The target here is streptothricin hydrolase, an enzyme that breaks down the antibiotic streptothricin. The binder is a minibinder of 68 residues. Every mutation below is made in the binder, never in the target.

Target: MKRGLIVIDVQNDYFKGGSMELVAMDKAASNCKRLLNAFRTEQAPLFYIQHISTQDHPTFFAPNTPGCRIHNSIQPQEREVVLIKHYPNSFRETDLNAHLQKAGVEEVVVCGAMSQMCVDSTTRAAFDLGYKCHVISDACATKDLEFDGQLVKASEVQAAFMAALRAPFAQISSTDQFLDNQ
Starting binder: SEAIARLVRRLQAAFDALEARVEAFPDPGSEEYRRLKEEKEDVHRALARAEDQQIMEELYGPDGFLRQ

Modelled complex:
Amino acid sequence: MKRGLIVIDVQNDYFKGGSMELVAMDKAASNCKRLLNAFRTEQAPLFYIQHISTQDHPTFFAPNTPGCRIHNSIQPQEREVVLIKHYPNSFRETDLNAHLQKAGVEEVVVCGAMSQMCVDSTTRAAFDLGYKCHVISDACATKDLEFDGQLVKASEVQAAFMAALRAPFAQISSTDQFLDNQ
Amino acid sequence: SEAIARLVRRLQAAFDALEARVEAFPDPGSEEYRRLKEEKEDVHRALARAEDQQIMEELYGPDGFLRQ
Repeated sequence: MKRGLIVIDVQNDYFKGGSMELVAMDKAASNCKRLLNAFRTEQAPLFYIQHISTQDHPTFFAPNTPGCRIHNSIQPQEREVVLIKHYPNSFRETDLNAHLQKAGVEEVVVCGAMSQMCVDSTTRAAFDLGYKCHVISDACATKDLEFDGQLVKASEVQAAFMAALRAPFAQISSTDQFLDNQ
Repeated sequence: SEAIARLVRRLQAAFDALEARVEAFPDPGSEEYRRLKEEKEDVHRALARAEDQQIMEELYGPDGFLRQ
């Protein structure tokens, strides 16, 4: 089964000093780098997704700013595909599906941010398009959320969304589990 | 909006300051410590809400879902 890696929104604004810092984003990015290295070694398809805001007065992921650049720890190589999106779902109004089909991808391996938003929506869209999905949980990051006066810590957000995706949308693995089964 | 982005930055600074005060507090059994932790949690929830509003405005504009 041919696998393709999708690295979602690993961009400067999600890191320390950015406009929307996530919890433990450096660790998630380190695991994204390990996945990228493995896919490069196998010459397997990989795709970066870069979110860019289209609002008149953007406050993060703003065009032509350092905040929207892909983080240098996982910088794309010259020939690697980078797709720009404007919505949480990486397939929406992008060429991602066309790229996956041209590469013969049958299973998408998903990492990046945020676990409850772009990772979740992209995974469910890939599932609906007929791809087998595999999400690498410790290569994803999120932030603390609030609902009805209740704080939900990023670790709890992460656990809930990985549990929800696991049945039936995706196989869930840690980076070590995924790479040990390569 | 600039207004929500400024609120997020202000709340983040307030949360960081409260977190440092809680961590350094000498008597965690005291009434003062309990009140400090409650203040930190209130600011933490406000920060999480403001961040979500900032994200919603980046996706859908200042009205959030009303403009979809």

The starting design lies on the target mainly through its second helix, with a little help from the first. At one end of the site, the binder's His44, Arg45, Ala48 and Arg49 face the target's Asp144, Leu145, Glu146, Gly149 and Leu151. In the middle, binder Glu51 and Asp52 both form salt bridges with target Lys143, while binder Gln54 and Ile55 cover target Met20 and Phe60. At the far end, binder Glu58 hydrogen-bonds around target Ser53, Gln55 and Thr59, and binder Leu59 rests against target Pro88. From the first helix, Ala5 touches target Thr59.

The structures are computer models, and every effect on binding described here is likewise a calculated estimate, not a laboratory measurement. The reference is the best design so far, and it begins as the starting design.

Problem: Is the binder a worse one after E58N and L59I than the reference is?

Solution: No, it is predicted to bind better, and it becomes the new reference. Glu58 hydrogen-bonds to target Ser53, Gln55 and Thr59. Asn58 makes fewer contacts: its backbone bonds to Ser53, its side chain reaches the backbone of Thr59 and Phe60, and it still packs on Phe60. Ile59 keeps Leu59's contact with target Pro88 and adds a backbone hydrogen bond to Gln55. Perhaps a short, neutral amide suits this spot better than a charged acid, though the two mutations are not separated.

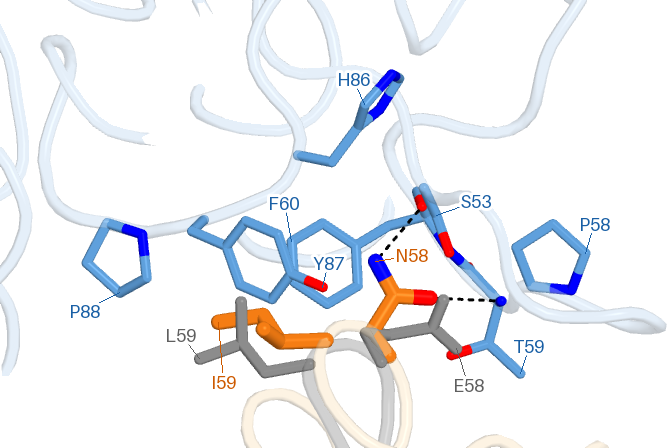
Close-up of E58N and L59I, old side chains gray and new ones orange, with target Ser53, Pro58, Thr59, Phe60, His86, Tyr87 and Pro88 in blue. These views use one predicted model apiece and draw its polar contacts as dashes; the discussion ignores those that don't recur across predictions.

Problem: If N58L and I59Q were made, would you call the result a stronger or a weaker binder?

Solution: Weaker, and by a large predicted margin, so the reference stays. In the reference, Asn58 hydrogen-bonds with target Ser53, Thr59 and Phe60, while Ile59 sits on Pro88. The model gives no reliable placement for the new residues, so their contacts cannot be read. A likely factor is that leucine's side chain cannot form the hydrogen bonds that asparagine's does.

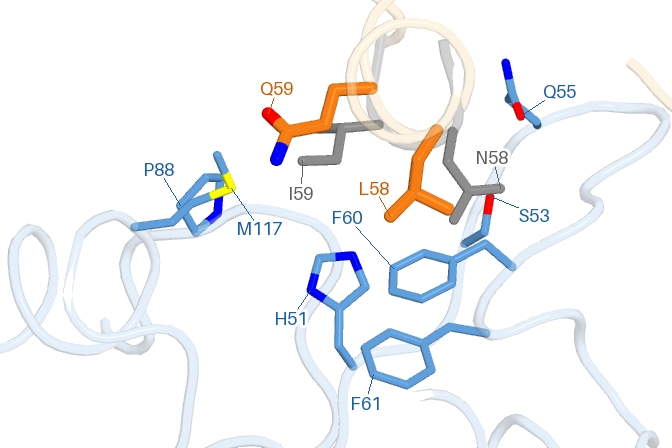
Close-up of N58L and I59Q with target His51, Ser53, Gln55, Phe60, Phe61, Pro88 and Met117.

Problem: Thinking about S1A, R49S, E57D and I59Y together. Worth it?

Solution: Probably not; binding is predicted to fall, and the reference is kept. Residues 1 and 57 make only marginal contact before and after. Ser49 loses Arg49's salt bridge with target Glu146. Tyr59 touches more than Ile59 did, reaching target His51, Tyr87, Pro88 and Met117, but it gives up the backbone hydrogen bond to Gln55. Next to it, Asn58 trades its backbone bond to Ser53 for a side-chain one. The larger tyrosine may disturb this corner, but the grouping hides which change matters most.

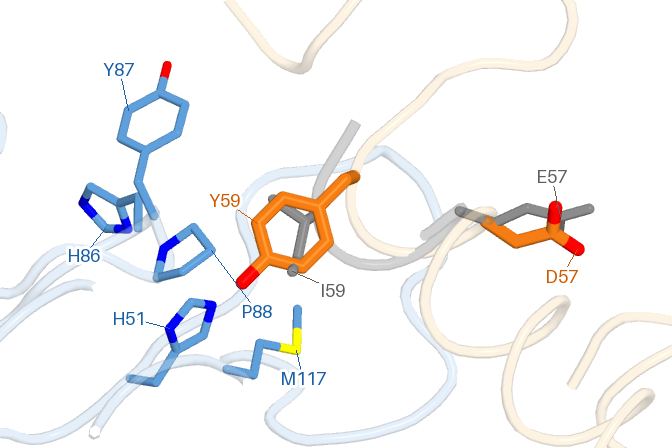
Close-up of I59Y and E57D with target His51, His86, Tyr87, Pro88 and Met117.

Problem: Is binding impaired by A48N and D52N?

Solution: Yes, badly impaired, according to the prediction, and the reference does not change. Ala48 packs on target Leu145. Asn48 does that too, and adds packing on Glu146 and hydrogen bonds to the backbone of Asp144 and Glu146. Asn52, being neutral, loses Asp52's salt bridge with Lys143. Extra hydrogen bonds clearly don't guarantee a gain: a polar side chain may be costly to bury beside Leu145.

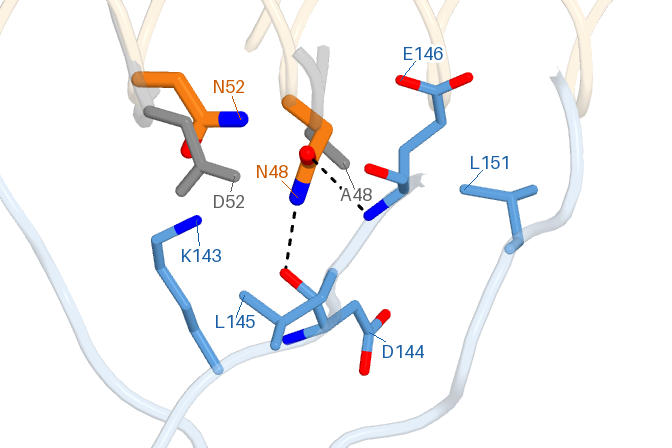
Close-up of A48N and D52N with target Lys143, Asp144, Leu145, Glu146 and Leu151.

Problem: Could A48I and R49K boost the binder's affinity for the target?

Solution: No, binding likely stays level, and the reference stands. Ile48 spreads from target Leu145 onto Asp144 and Glu146 as well. Lys49 only grazes Glu146, so Arg49's salt bridge disappears. Perhaps the wider nonpolar contact offsets the lost charge pairing, but the pair is never split to check.

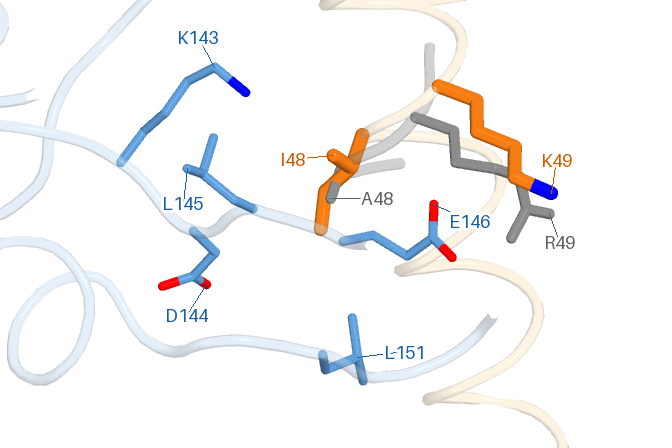
Close-up of A48I and R49K with target Lys143, Asp144, Leu145, Glu146 and Leu151.

Problem: Is the binder worse after A48V, E51R, I55L and N58S than the reference is?

Solution: Yes, it is predicted to bind worse, and the reference remains. Val48 gains packing on target Asp144, Glu146 and Leu151. Arg51 still covers Met20 but loses Glu51's salt bridge with Lys143. Leu55 drops Ile55's contacts with Met20 and Lys143, and Ser58 keeps only the packing on Phe60, without Asn58's hydrogen bonds. Like charges repel, so Arg51 facing Lys143 is a plausible part of the cost.

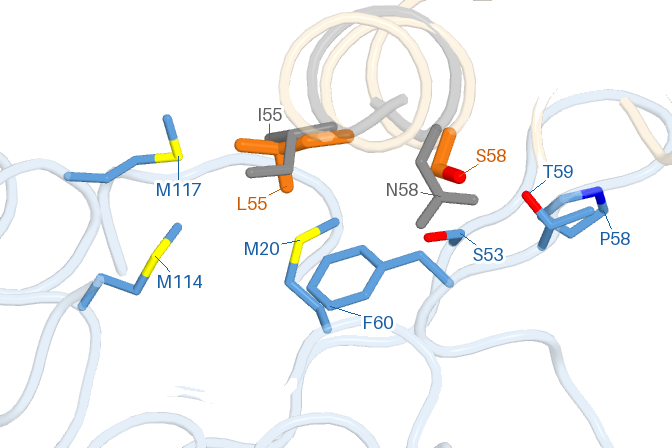
Close-up of N58S and I55L with target Met20, Ser53, Pro58, Thr59, Phe60, Met114 and Met117.

Problem: If A5N and E41K were made, would you call the result a stronger or a weaker binder?

Solution: Weaker, with a large predicted drop; the reference is unchanged. Ala5 packs on target Thr59, and Asn5 keeps that contact while adding a hydrogen bond to Thr59's backbone. Glu41 only brushes Leu151, and Lys41 has no lasting contact with the target. Small shifts appear at binder Gln54, Ile55 and Asn58, but the contacts do not explain so large a fall.

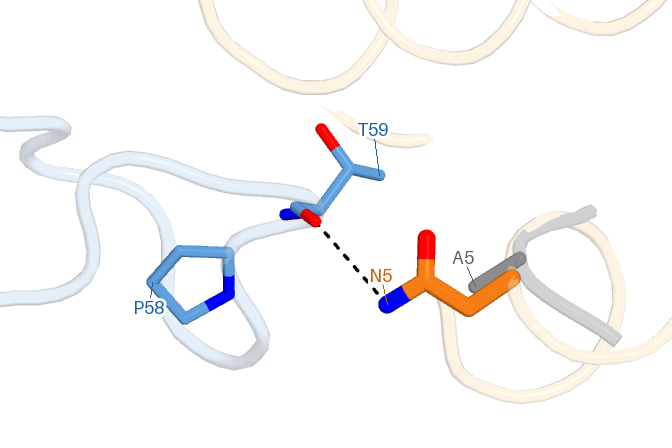
Close-up of A5N with target Pro58 and Thr59.

Problem: Thinking about R45Q, N58Q, I59T and G61L. Worth it?

Solution: Probably not; binding is predicted to fall a long way, and the reference holds. Before the change, Arg45 packs on target Glu146, Gly149 and Leu151 and hydrogen-bonds to Gly149's backbone. Asn58 bonds around Ser53, Thr59 and Phe60, Ile59 sits on Pro88, and the backbone of Gly61 bonds to Gln55. None of the four replacements is placed dependably in the model. Glutamine is shorter than arginine and uncharged, so it may serve the Glu146 region poorly, but any of the four could be responsible.

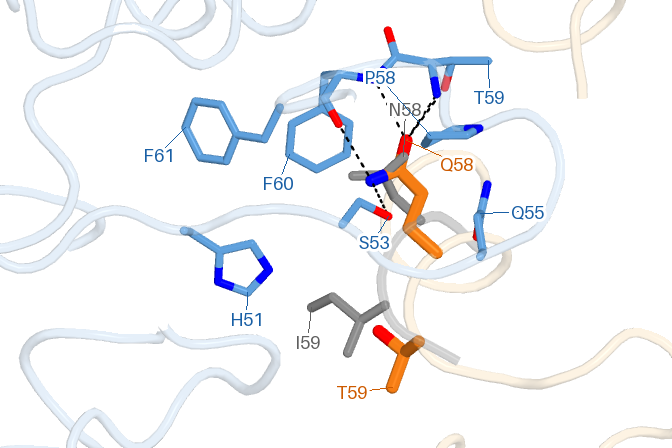
Close-up of N58Q and I59T with target His51, Ser53, Gln55, Pro58, Thr59, Phe60 and Phe61.

Problem: Is binding impaired by S1G and Q54L?

Solution: Yes, impaired, the prediction says, so the reference carries on. Residue 1 hardly meets target Thr59 either way. Gln54 packs on target Met20, Thr59 and Phe60 and hydrogen-bonds to Thr59; Leu54 keeps only Met20. Leucine has no polar group to replace that hydrogen bond, which is a likely reason for the loss.

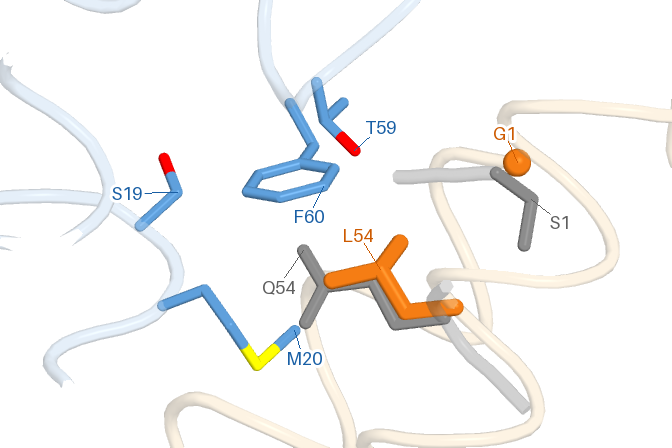
Close-up of Q54L and S1G with target Ser19, Met20, Thr59 and Phe60.

Problem: Could R49N, E51A, D52E and I55V boost binding to the target?

Solution: No, they likely reduce it, and the reference stays in place. Asn49 swaps Arg49's salt bridge with target Glu146 for a hydrogen bond. Glu52 keeps Asp52's salt bridge with Lys143, but Ala51 loses the one made by Glu51 and barely meets Met20. Val55 still packs on Met20, Phe60 and Met117, exchanging Lys143 for Met114. Losing the negative charge at position 51 may weaken the hold on Lys143, although four mutations share the result.

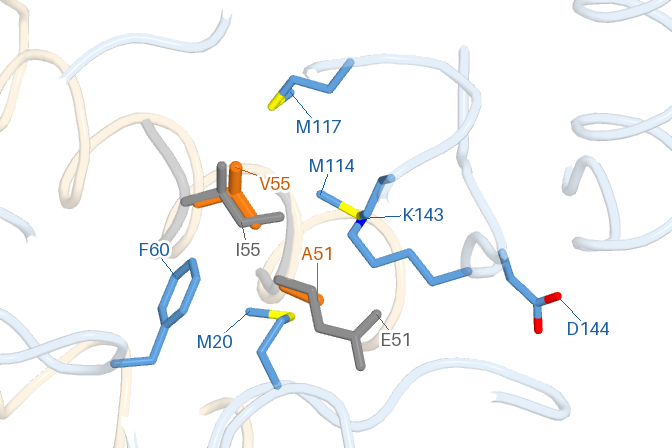
Close-up of I55V and E51A with target Met20, Phe60, Met114, Met117, Lys143 and Asp144.

Problem: Is the binder worse after E51Q, Q54N, N58F and Y60L than the reference is?

Solution: Yes, it is predicted to bind far worse, and the reference survives. The mutations replace Glu51's salt bridge with target Lys143, Gln54's hydrogen bond to Thr59, Asn58's bonds around Ser53, Thr59 and Phe60, and binder Tyr60's packing on target Tyr87. The model does not settle on a position for any newcomer. Phenylalanine is bulky and cannot hydrogen-bond through its side chain, so it probably suits position 58 badly.

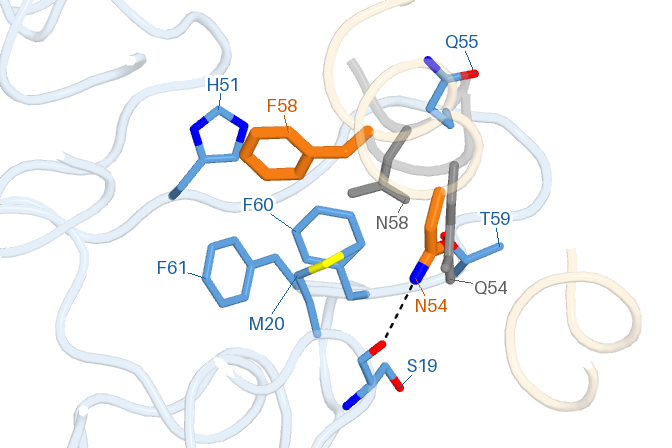
Close-up of N58F and Q54N with target Ser19, Met20, His51, Gln55, Thr59, Phe60 and Phe61.

Problem: If H44L, A48W, E51D and I59Q were made, would you call the result a stronger or a weaker binder?

Solution: Weaker, with a large predicted loss, and the reference is retained. In the reference, His44 hydrogen-bonds to target Asp144 and packs on Leu151, Ala48 sits on Leu145, Glu51 pairs with Lys143, and Ile59 meets Pro88. The new contacts are too uncertain to interpret. Tryptophan is much larger than alanine, so crowding at position 48 is one possible cause.

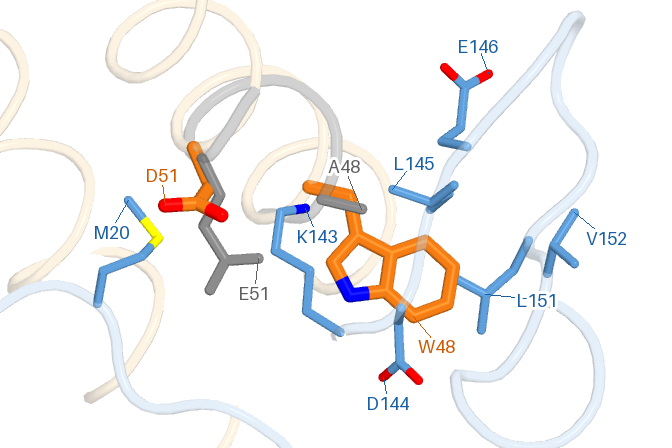
A48W and E51D laid onto the earlier design's pose, with target Met20, Lys143, Asp144, Leu145, Glu146, Leu151 and Val152.

Problem: Thinking about E2Q and D52W. Worth it?

Solution: Not for binding; no real change is expected, so the reference is kept. Gln2, like Glu2, only skims the target. Trp52 loses Asp52's salt bridge with target Lys143 and finds no steady partner, while binder Glu51 stops packing on Met20 and Lys143. Elsewhere, Ile55 gains Met114 and Asn58 gains Pro58 and a hydrogen bond to Thr59. These gains may balance the losses, which would make Asp52's charge less essential than it looks.

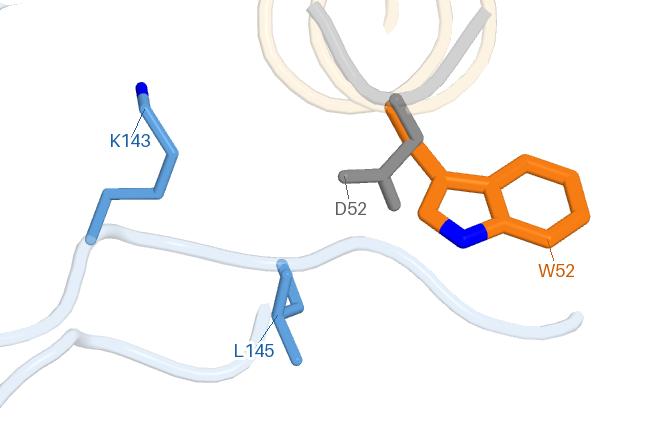
Close-up of D52W with target Lys143 and Leu145.

Problem: Is binding impaired by E2I, E41D, H44L and A48L?

Solution: Not at all; it is predicted to improve, and this design becomes the new reference. Leu48 extends Ala48's contact with target Leu145 to Asp144 and Glu146. Leu44 gives up His44's hydrogen bond to Asp144 but still packs on Leu151, which Asp41 now touches too. Ile2 has no steady contact. The Asp52 salt bridge with Lys143 is lost, while binder Ser1 gains a backbone-to-backbone bond with His57. Nonpolar leucines plausibly suit Leu145 and Leu151, but the credit belongs to the group.

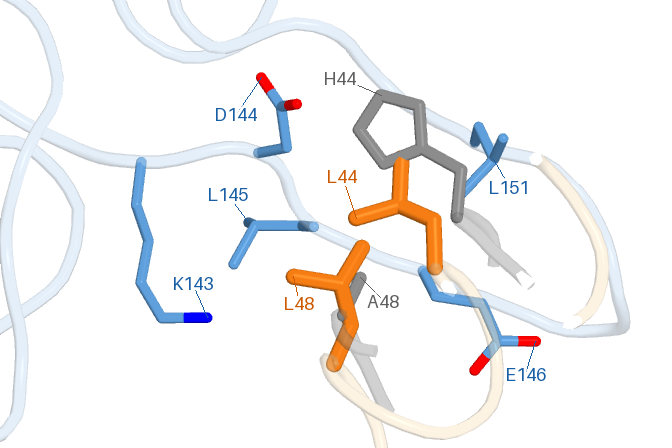
Close-up of A48L and H44L with target Lys143, Asp144, Leu145, Glu146 and Leu151.

Problem: Could L48K, Q54Y, I55E and P62N boost binding to the target?

Solution: No, they likely reduce it severely, and the reference is untouched. Leu48 packs on target Asp144, Leu145 and Glu146, Gln54 hydrogen-bonds to Thr59, and Ile55 packs on Met20, Phe60 and Met117. Pro62 contributes little. The model cannot fix where the replacements go. A charged glutamate in Ile55's nonpolar surroundings is a probable problem, though not an isolated one.

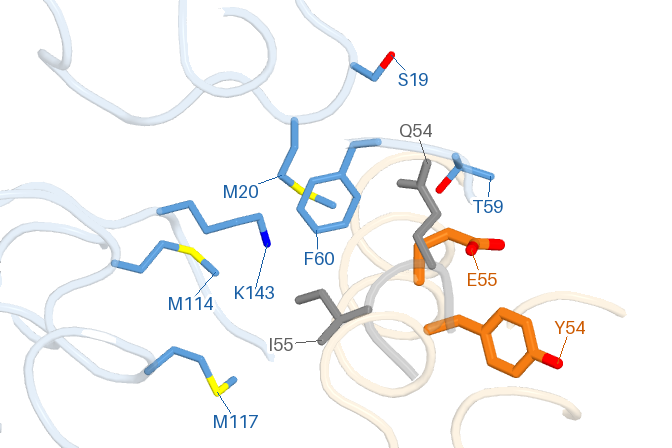
Close-up of I55E and Q54Y with target Ser19, Met20, Thr59, Phe60, Met114, Met117 and Lys143.

Problem: Is the binder worse after Q54F and L66E than the reference is?

Solution: Yes, it is predicted to bind worse, and the reference stays. Phe54 keeps Gln54's packing on target Met20, Thr59 and Phe60 and adds Ser19, but the hydrogen bond to Thr59 is gone. Residue 66 has no steady contact before or after. The backbone bond between binder Ser1 and target His57 also disappears. Aromatic packing apparently does not make up for the lost polar contact.

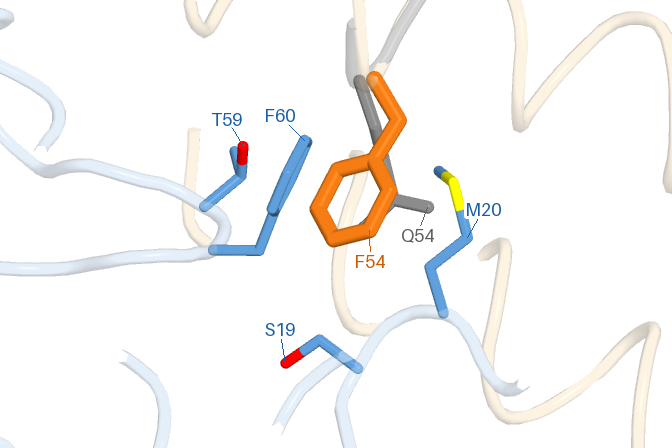
Close-up of Q54F with target Ser19, Met20, Thr59 and Phe60.

The best design is therefore the one that carries E58N, L59I, E2I, E41D, H44L and A48L together.

Final binder: SIAIARLVRRLQAAFDALEARVEAFPDPGSEEYRRLKEEKDDVLRALLRAEDQQIMENIYGPDGFLRQ

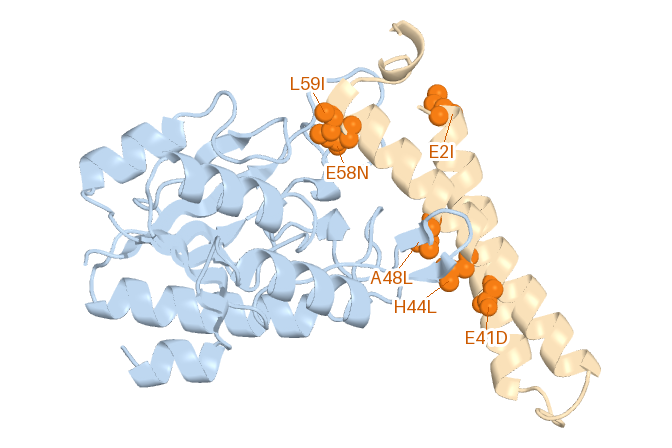
The whole final complex, target pale blue and binder pale orange, with the side chains that differ from the start as orange spheres.

What does this target want from a binder? The predictions favor a second helix whose character changes along its length. Near target Leu145 and Leu151, positions 44 and 48 do well with leucine. At 48, isoleucine is tolerated in its pair, while the groups containing asparagine, lysine or tryptophan all fall far. Arg45 is worth keeping for Glu146 and Gly149, although its only replacement comes in a group. Arg49 pairs with Glu146, yet lysine there, alongside A48I, costs nothing overall.

In the middle, keep Glu51 opposite Lys143: every group that replaces it does worse. Asp52 looks more expendable. Position 54 favors glutamine, which both packs and hydrogen-bonds to Thr59; leucine, asparagine, tyrosine and phenylalanine all appear in weaker designs. Position 55 favors isoleucine against Met20, Phe60 and Met117, and a charge there looks risky.

At the far end, Asn58 and Ile59 serve best among the combinations tried. Avoid leucine or phenylalanine at 58 and glutamine or threonine at 59, remembering that none of these was tested alone. Above all, don't simply count contacts: several mutations that add them are still predicted to weaken binding.